Side-chain recognition between a minibinder and a DUF5615 domain

The target, a DUF5615 domain-containing protein from Phycisphaerae bacterium: MQWLLHGNLHPGVADALRARGDTAHGVDELGLGPAADRAEILQAAHVRQWDILTTDSELAQAPFDGRARFGRSIVFLRREGGDAEQSDAIDRLFARHKRLSPGRLYTVTAGRVKVRQLPTGNW

The starting design, a helical minibinder of 86 residues: MSEIEIIRKESVEVMVKISEKAGDPKKIEEVEEAKKSKDAKEFFNGIIKYKNKINYMLPLDKMDEELWDLFEKLDELLERLYELIK

Predicted structure:
């Protein structure tokens, strides 16, 4: 899987994804200027067919506001936490969902993974 | 009761609960429209209209654990209904 890492994510998260055989990209790899808004970030990831991992609730919200379309998966870590907490969240996500479905929002909390369809999901 | 009838009943119950937590269940006419649907395909489209309206009304940062559970249940019901009617 190809991932855009967005928000306050610790380096261990990228390592955990790479240990799974996935590729992790930073926001700077999108080639967007410093004034890029969240809709622009979402559209750039969508064009590249990347999934998104984020700690930013406003990025996760943007599809629901109609500000951006996103056809891949968003994983939202609701609690930012430290490196160990974010790594545990990634483990919890994949323990419950071996494969992510496109068009879904996965919200990872302190003991649960919640799934919600994005407004323009696969129907 | 058929699986479709069970899904319709549960979907209405979930939509009512979401609407109550959104603070204005009497103004969410899409629930009443869905209840009146003549068949499962019309009901499915009614859920989609409801979801579009409620997505606008409830930002993610305002959602509590119960709302998350209700939306997840509604999405599961919608997915199962789609598989039965497609």
């Amino acid at each position: 899987m190809q991932w855009l890492l967005h928000g306050n994510l610790h380096p261990g998260v990228a390592d955990a994804l790479r240990a799974r055989g996935d590729t992790a990209h930073g926001v700077d790899e999108l080639g967007l200027g410093p004034a890029a808004d969240r809709a622009e970030i979402l559209q750039a990831a969508h064009v590249r067919q990347w999934d998104i991992l984020t700690t930013d609730s406003e990025l996760a919200q943007a599809p629901f506001d109609g500000r951006a379309r996103f056809g891949r998966s968003i994983v939202f870590l609701r609690r930012e936490g430290g490196d160990a907490e974010q790594s545990d969240a990634i483990d919890r996500l994949f323990a419950r969902h071996k494969r992510l479905s496109p068009g879904r929002l996965y919200t990872v909390t302190a003991g649960r993974v919640k799934v919600r369809q994005l407004p323009t999901g696969n129907w | 009761m058929s699986e479709i009838e069970i899904i319709r009943k549960e979907s209405v119950e979930v939509m009512v609960k979401i609407s109550e937590k959104a603070g204005d269940p009497k103004k969410i006419e899409e629930v009443e429209e869905a209840k009146k649907s003549k068949d499962a395909k019309e009901f499915f489209n009614g859920i989609i209209k409801y979801k579009n309206k409620i997505n606008y009304m409830l930002p993610l940062d305002k959602m509590d654990e119960e709302l998350w559970d209700l939306f997840e249940k509604l999405d599961e019901l919608l997915e199962r209904l789609y598989e039965l009617i497609k």

The site on the target comprised a helical patch around Ala60, Gln61, Phe64 and Asp65, strands bearing Phe76 and the basic Arg104, Lys114 and Arg116, and loops presenting Arg78, Arg112 and Trp123. The binder faced it with its third and fourth helices and the loop between them. All structures and effects below came from a prediction model and its scoring of the interface, and none was confirmed by experiment. Each variant was made from the running best and compared with it.

Variant 1. N55S, L60D and M63D were introduced together. The binder's Asn55 had touched the target's Phe64 and hydrogen-bonded to Arg116. Binder Leu60 had rested against the target's Ala60, Gln61, Phe64 and Leu105, and the backbone of binder Met63 had bonded to target Arg78. The variant was far inferior by the score, and the starting design was kept. No reliable binding pose emerged. Burying a carboxylate in a largely nonpolar patch was a plausible cause, although the three mutations were not separated.

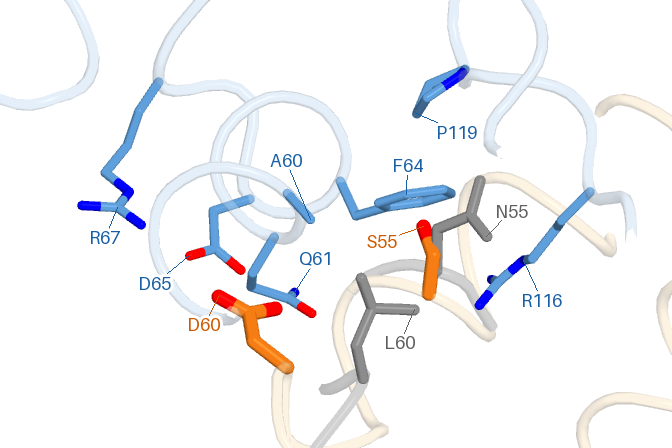
L60D and N55S are laid onto the earlier pose near target Gln61, Phe64 and Arg116, with old side chains gray, new ones orange and target residues blue. These views use one predicted model apiece and draw its polar contacts as dashes; the text follows the consensus of the predictions, so the two can differ.

Variant 2. L60I changed the same loop leucine, while W68F replaced a fourth-helix tryptophan lying against the target's Thr107, Lys114 and Arg116. The pair proved superior by the score and became the running best. Ile60 retained the leucine's contacts and also reached target Phe76. Phe68 gave up target Arg116 but held the other two partners. Binder Asp69 gained a salt bridge to target Lys114, and binder Glu79 lost a hydrogen bond to target Gln117. The branched isoleucine may have fitted the patch more closely, but either mutation could have supplied the gain.

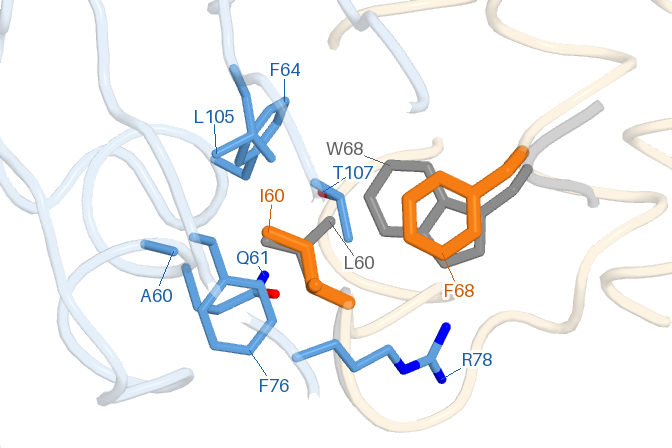
L60I and W68F are shown with target Phe64, Phe76, Leu105 and Thr107.

Variant 3. D61E lengthened an acidic residue in the binder's loop, where Asp61 had made a backbone hydrogen bond to the target's Arg78. By the score this variant was superior, and it was carried forward. The contacts did not explain why: the backbone bond was no longer seen, and Glu61 lay near the like charge of target Glu58.

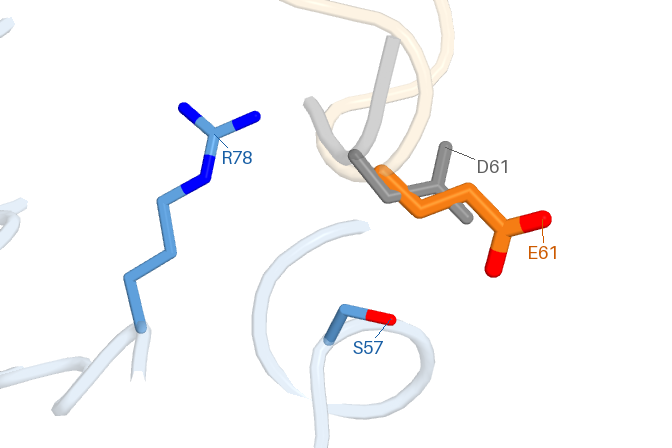
D61E is shown beside target Ser57 and Arg78.

Variant 4. I60L was paired with E65D. The binder's Ile60 had contacted the target's Ala60, Gln61, Phe64 and Phe76, while binder Glu65 had hydrogen-bonded to target Thr109 and formed salt bridges with Arg112 and Lys114. The result was inferior by the score and was set aside. Leu60 exchanged target Phe76 for Leu105, and Asp65 kept both salt bridges but lost the threonine. A poorer nonpolar fit, a shorter reach, or both could have been responsible.

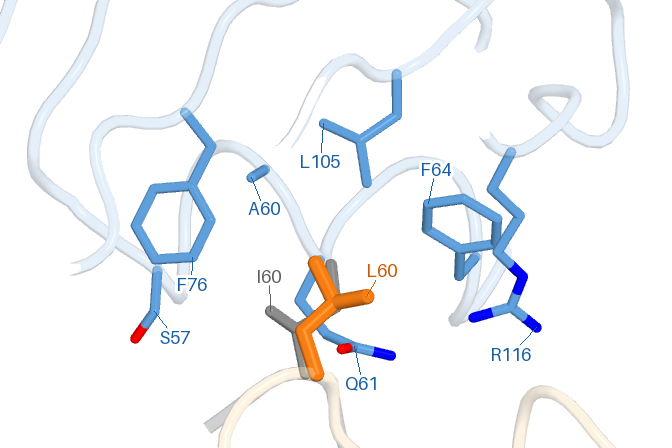
I60L is shown among target Ala60, Gln61, Phe64, Phe76 and Leu105.

Variant 5. E61D and F68W restored two starting residues, and F71L was added. The binder's Glu61 had been near target Glu58, its Phe68 against target Thr107 and Lys114, and its Phe71 against target Arg116. This combination was inferior by the score, leaving variant 3 in place. Trp68 exchanged target Thr107 for Arg116, Leu71 only grazed that arginine, and Asp61 made slight contact with target Ser57 and Arg78. Since D61E alone had helped, its reversal probably contributed.

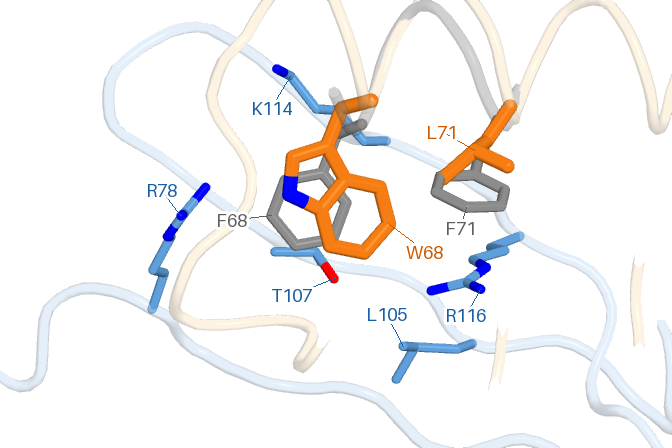
F68W and F71L are shown with target Thr107, Lys114 and Arg116.

Variant 6. S11A, P59K and F71L were combined. The binder's Ser11 had no persistent contact with the target, its Pro59 had brushed target Gln61, and its Phe71 had lain against target Arg116. The variant was superior by the score, and all three mutations entered the running best. Lys59 formed a salt bridge with the target's Asp65, Leu71 maintained the arginine contact, and Ala11 stayed out of the interface. Among several shifts elsewhere, binder Leu58 gained a backbone hydrogen bond to target Gln61, and binder Glu65 lost its bridge to target Arg112. The new charge pair offered the simplest explanation, though this variant alone could not establish it.

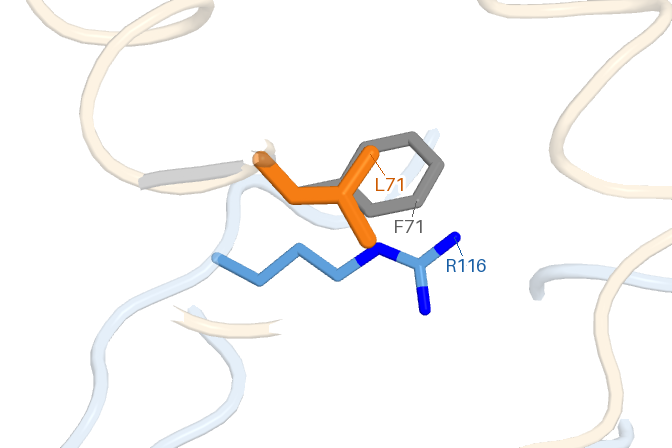
F71L is shown against target Arg116.

Variant 7. Y56K replaced a third-helix tyrosine that had leaned on the target's Asp65. The score was essentially unchanged, and the tyrosine stayed. Lys56 only skimmed target Phe64 and Asp65 and formed no salt bridge. Placing a positive charge near an acid was evidently not sufficient, and the ring's contact seemed to be worth little.

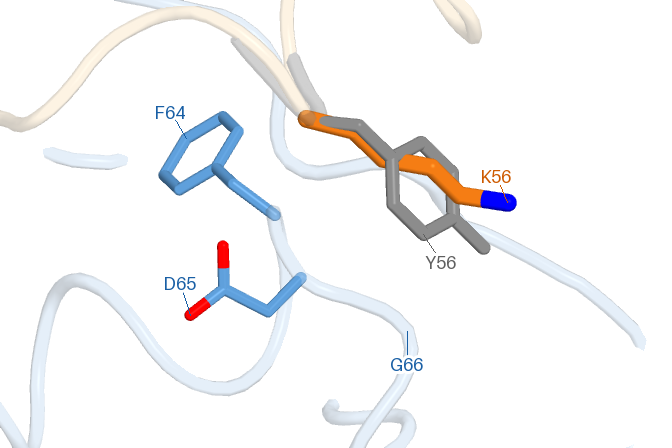
Y56K is shown near target Phe64, Asp65 and Gly66.

Variant 8. D69E and D75F altered two acids on the fourth helix. The binder's Asp69 had formed salt bridges with the target's Arg112 and Lys114, and binder Asp75 had touched target Gln117 and hydrogen-bonded to its backbone. Far inferior by the score, the variant was discarded. The model could not place it on the target with confidence. Phenylalanine is bulky and cannot accept the aspartate's hydrogen bond, which made D75F the likelier cause, though D69E was not cleared.

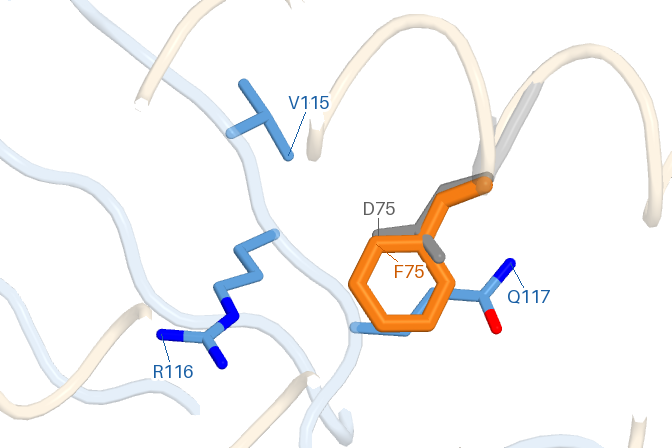
D75F is laid onto the earlier pose beside target Val115, Arg116 and Gln117.

Variant 9. K51Q accompanied I60L. The binder's Lys51 had donated a hydrogen bond to the target's Gln117, and its Ile60 had touched both target Phe64 and Phe76. The score placed this variant far below the running best, and neither mutation was kept. Gln51 lost the bond and made only glancing contact with target Arg116, while Leu60 left both aromatic rings for target Leu105. A new salt bridge from binder Asp75 to target Arg116 apparently did not offset these losses.

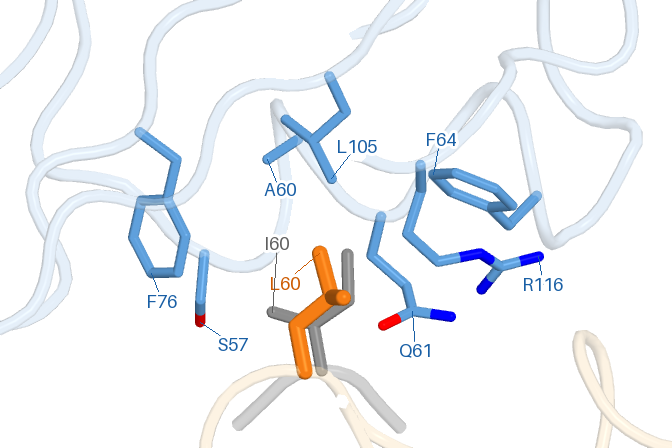
I60L is shown with target Phe64, Phe76, Leu105 and Arg116.

Variant 10. I6K, I60L and E65D were made together. The binder's Ile6 had no lasting target contact, its Ile60 occupied the nonpolar patch, and its Glu65 engaged the target's Thr109 and Lys114. The variant was far inferior by the score and was dropped. Lys6 remained away from the target. Leu60 again lost both target phenylalanines, and Asp65 held the lysine but not the threonine. The two interface mutations seemed the more probable causes.

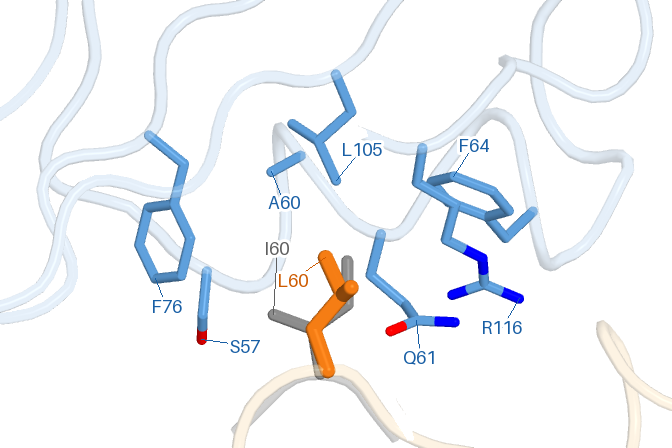
I60L is shown near target Ala60, Gln61, Phe64 and Phe76.

Variant 11. I60L and E65D were next made without I6K, removing the binder's isoleucine from target Phe64 and Phe76 and its glutamate from target Thr109 and Lys114. This too was far inferior by the score, so variant 6 stood. Leu60 behaved as before, while Asp65 paired only with target Arg112. A large loss therefore did not require I6K. The same pair had cost less in variant 4, suggesting that its effect depended on the surrounding sequence.

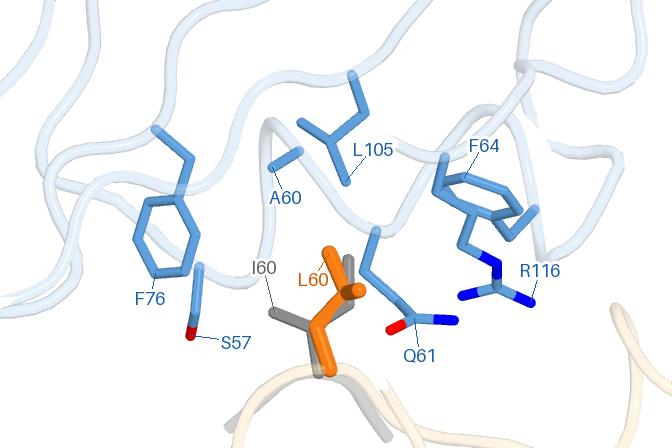
I60L is shown alongside target Gln61, Phe64, Phe76 and Leu105.

Variant 12. A34I and E65D changed a second-helix alanine with no regular target contact and the glutamate that bonded to the target's Thr109 and Lys114. By the score the outcome was far inferior, and the running best was retained. Ile34 stayed clear of the target, and Asp65 scarcely reached either partner. Aspartate, one methylene shorter, had missed the threonine bond wherever it was tried, pointing to insufficient reach. An effect of A34I on the binder's own fold could not be excluded.

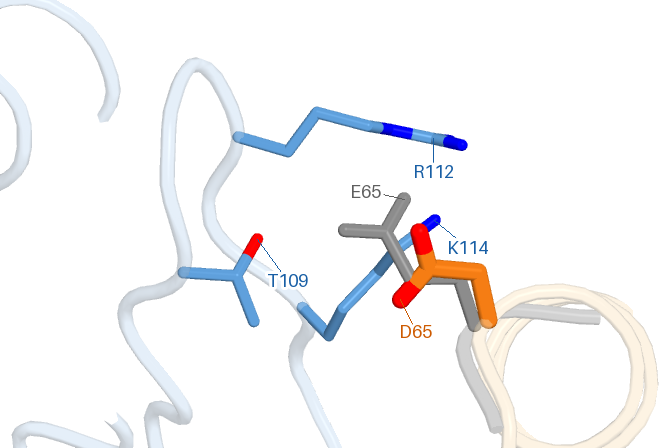
E65D is shown with target Thr109, Arg112 and Lys114.

Variant 13. I60L was tested alone, at the binder position touching the target's Ala60, Gln61, Phe64 and Phe76. It was plainly inferior by the score, and isoleucine was kept. Leu60 preserved the backbone hydrogen bond to target Gln61 but traded both phenylalanines for Leu105, while binder Glu65 regained target Arg112. Because the two residues are isomers, the preference probably reflected shape, with branching at the beta carbon suiting this patch. The larger loss in variant 11 implied an added cost from E65D.

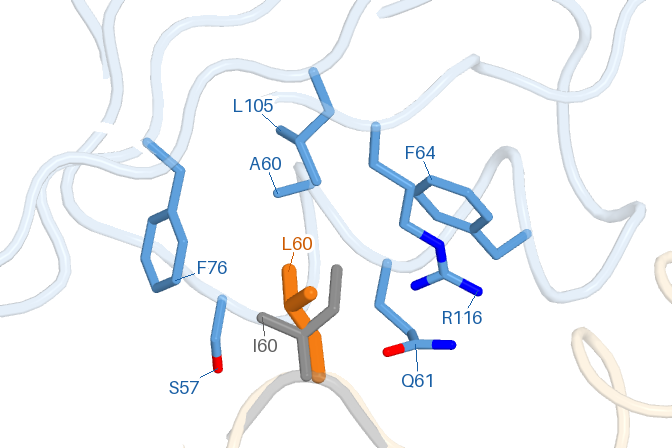
I60L is shown amid target Ala60, Phe64, Phe76 and Leu105.

Variant 14. K51Q was made by itself, replacing the binder lysine that hydrogen-bonded to the target's Gln117. The variant was far inferior by the score and was not adopted. Gln51 made no sustained contact with the target. Glutamine can also donate hydrogen bonds, so the length or charge of lysine was probably what mattered. This mutation could have accounted for much of the loss in variant 9.

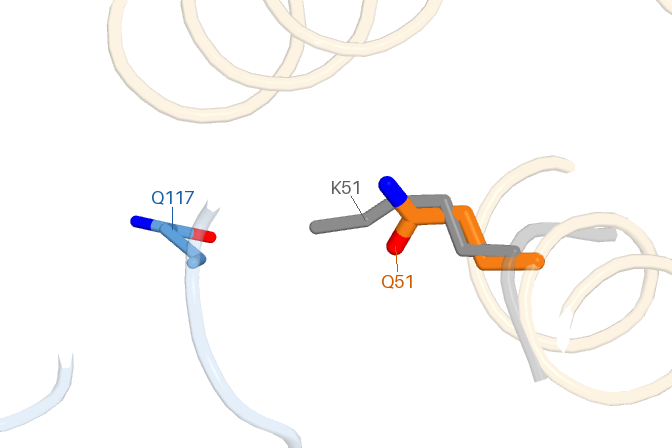
K51Q is shown next to target Gln117.

Variant 15. E61H replaced the binder's loop glutamate, whose backbone in the running best bonded to the target's Arg78. The change was far inferior by the score, and glutamate remained. No dependable pose was obtained. A backbone bond did not explain such sensitivity to the side chain. The acid may have complemented the nearby arginine or supported the loop's shape, but the contacts did not show why glutamate surpassed both aspartate and histidine.

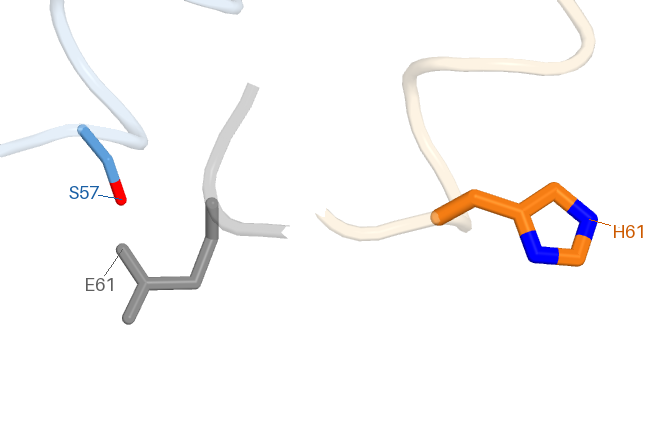
E61H is laid onto the earlier pose near target Ser57.

Variant 16. Y82W enlarged an aromatic residue near the binder's C terminus that had rested on the target's Trp123. The score was about level with that of the running best, which kept its tyrosine. Trp82 contacted the same partner, suggesting that either ring supplied enough surface.

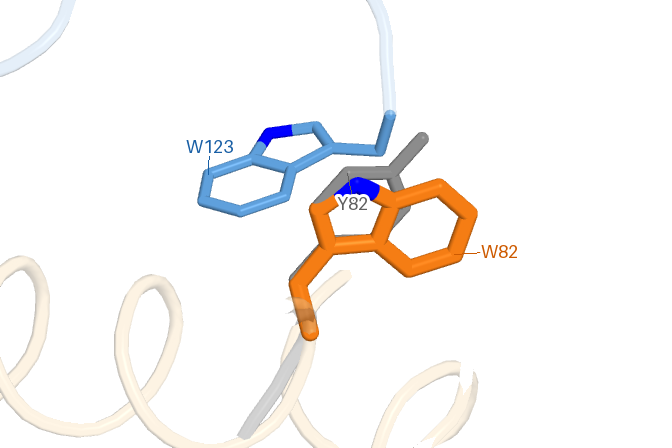
Y82W is shown against target Trp123.

Variant 17. K59P restored the starting proline in place of the binder lysine that paired with the target's Asp65. The reversion was far inferior by the score and was rejected. Pro59 only brushed target Gln61, and the salt bridge vanished. Binder Tyr56 also lost its contact with target Asp65, and binder Leu58 its backbone bond to target Gln61. Lysine thus appeared to provide both a complementary charge and a backbone free of proline's constraint, supporting a major role for P59K in variant 6.

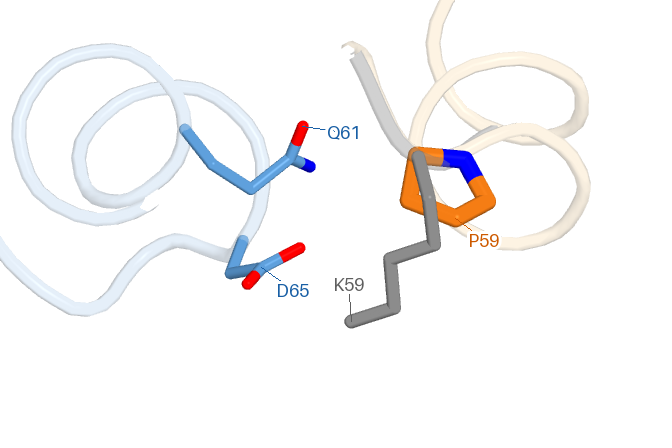
K59P is shown with target Gln61 and Asp65.

Variant 18. I6K was combined with Y56K. The binder's Ile6 had been outside the interface, and its Tyr56 against the target's Asp65. The variant was comparable by the score, and neither mutation was carried forward. Lys6 found no steady partner, Lys56 lightly touched target Phe64 and Asp65, and binder Glu65 recovered its bridge to target Arg112. Taken with variant 7, this suggested that I6K was close to neutral.

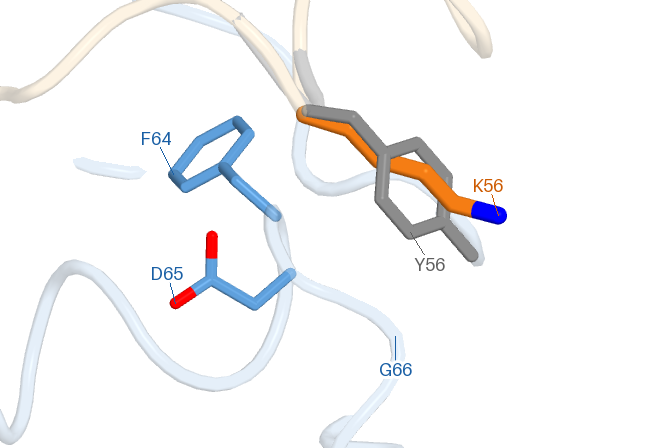
Y56K is shown beside target Phe64 and Asp65.

Variant 19. Y56A removed the binder's aromatic ring from its contact with the target's Asp65. The score hardly moved, and the running best was unchanged. Ala56 retained only a faint contact with target Phe64. With tyrosine, lysine and alanine performing alike, this side chain appeared to contribute little.

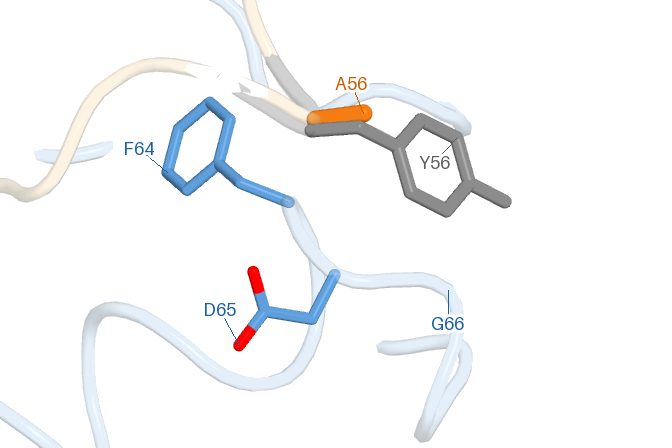
Y56A is shown near target Phe64, Asp65 and Gly66.

The best design overall was variant 6, which carried S11A, P59K, L60I, D61E, W68F and F71L. It was far superior to the starting design by the score, and its interface was predicted with confidence.

Its sequence: MSEIEIIRKEAVEVMVKISEKAGDPKKIEEVEEAKKSKDAKEFFNGIIKYKNKINYMLKIEKMDEELFDLLEKLDELLERLYELIK

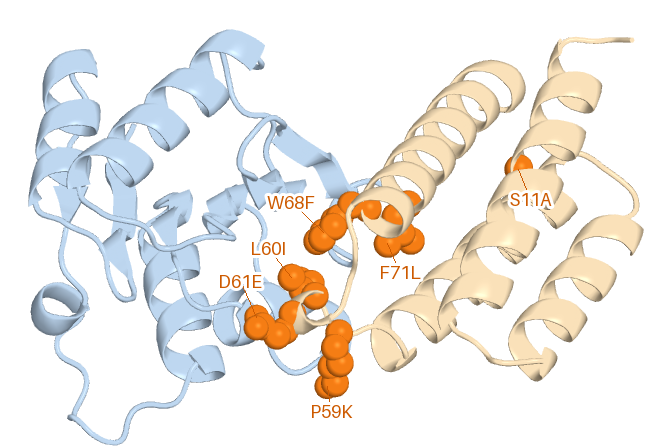
The whole final complex is shown with the target pale blue, the binder pale orange and the side chains that differ from the start as orange spheres.

The predictions favored a closely fitted binder loop flanked by long, charged side chains. Single mutations gave the firmest evidence: lysine at binder position 59 to pair with the target's Asp65, isoleucine at 60 against target Phe64 and Phe76, glutamate at 61 for reasons left unclear, and lysine at 51 to reach target Gln117. Combined mutations also supported glutamate at 65 facing target Thr109 and Lys114 and, less certainly, aspartates at 69 and 75 for the target's basic residues and Gln117 backbone.

Phenylalanine at binder position 68 and leucine at 71 suited the target's strand surface, though neither was tested alone. Binder Phe44, Ile48 and Leu78, never varied, contacted target Trp123 together with position 82, which accepted tyrosine or tryptophan. Position 56 tolerated very different side chains. The predictions argued against proline at 59, leucine at 60, histidine at 61, and shorter side chains at 51 and 65. They also cautioned, on evidence from combined mutations only, against an acid at 60 or a bulky ring at 75.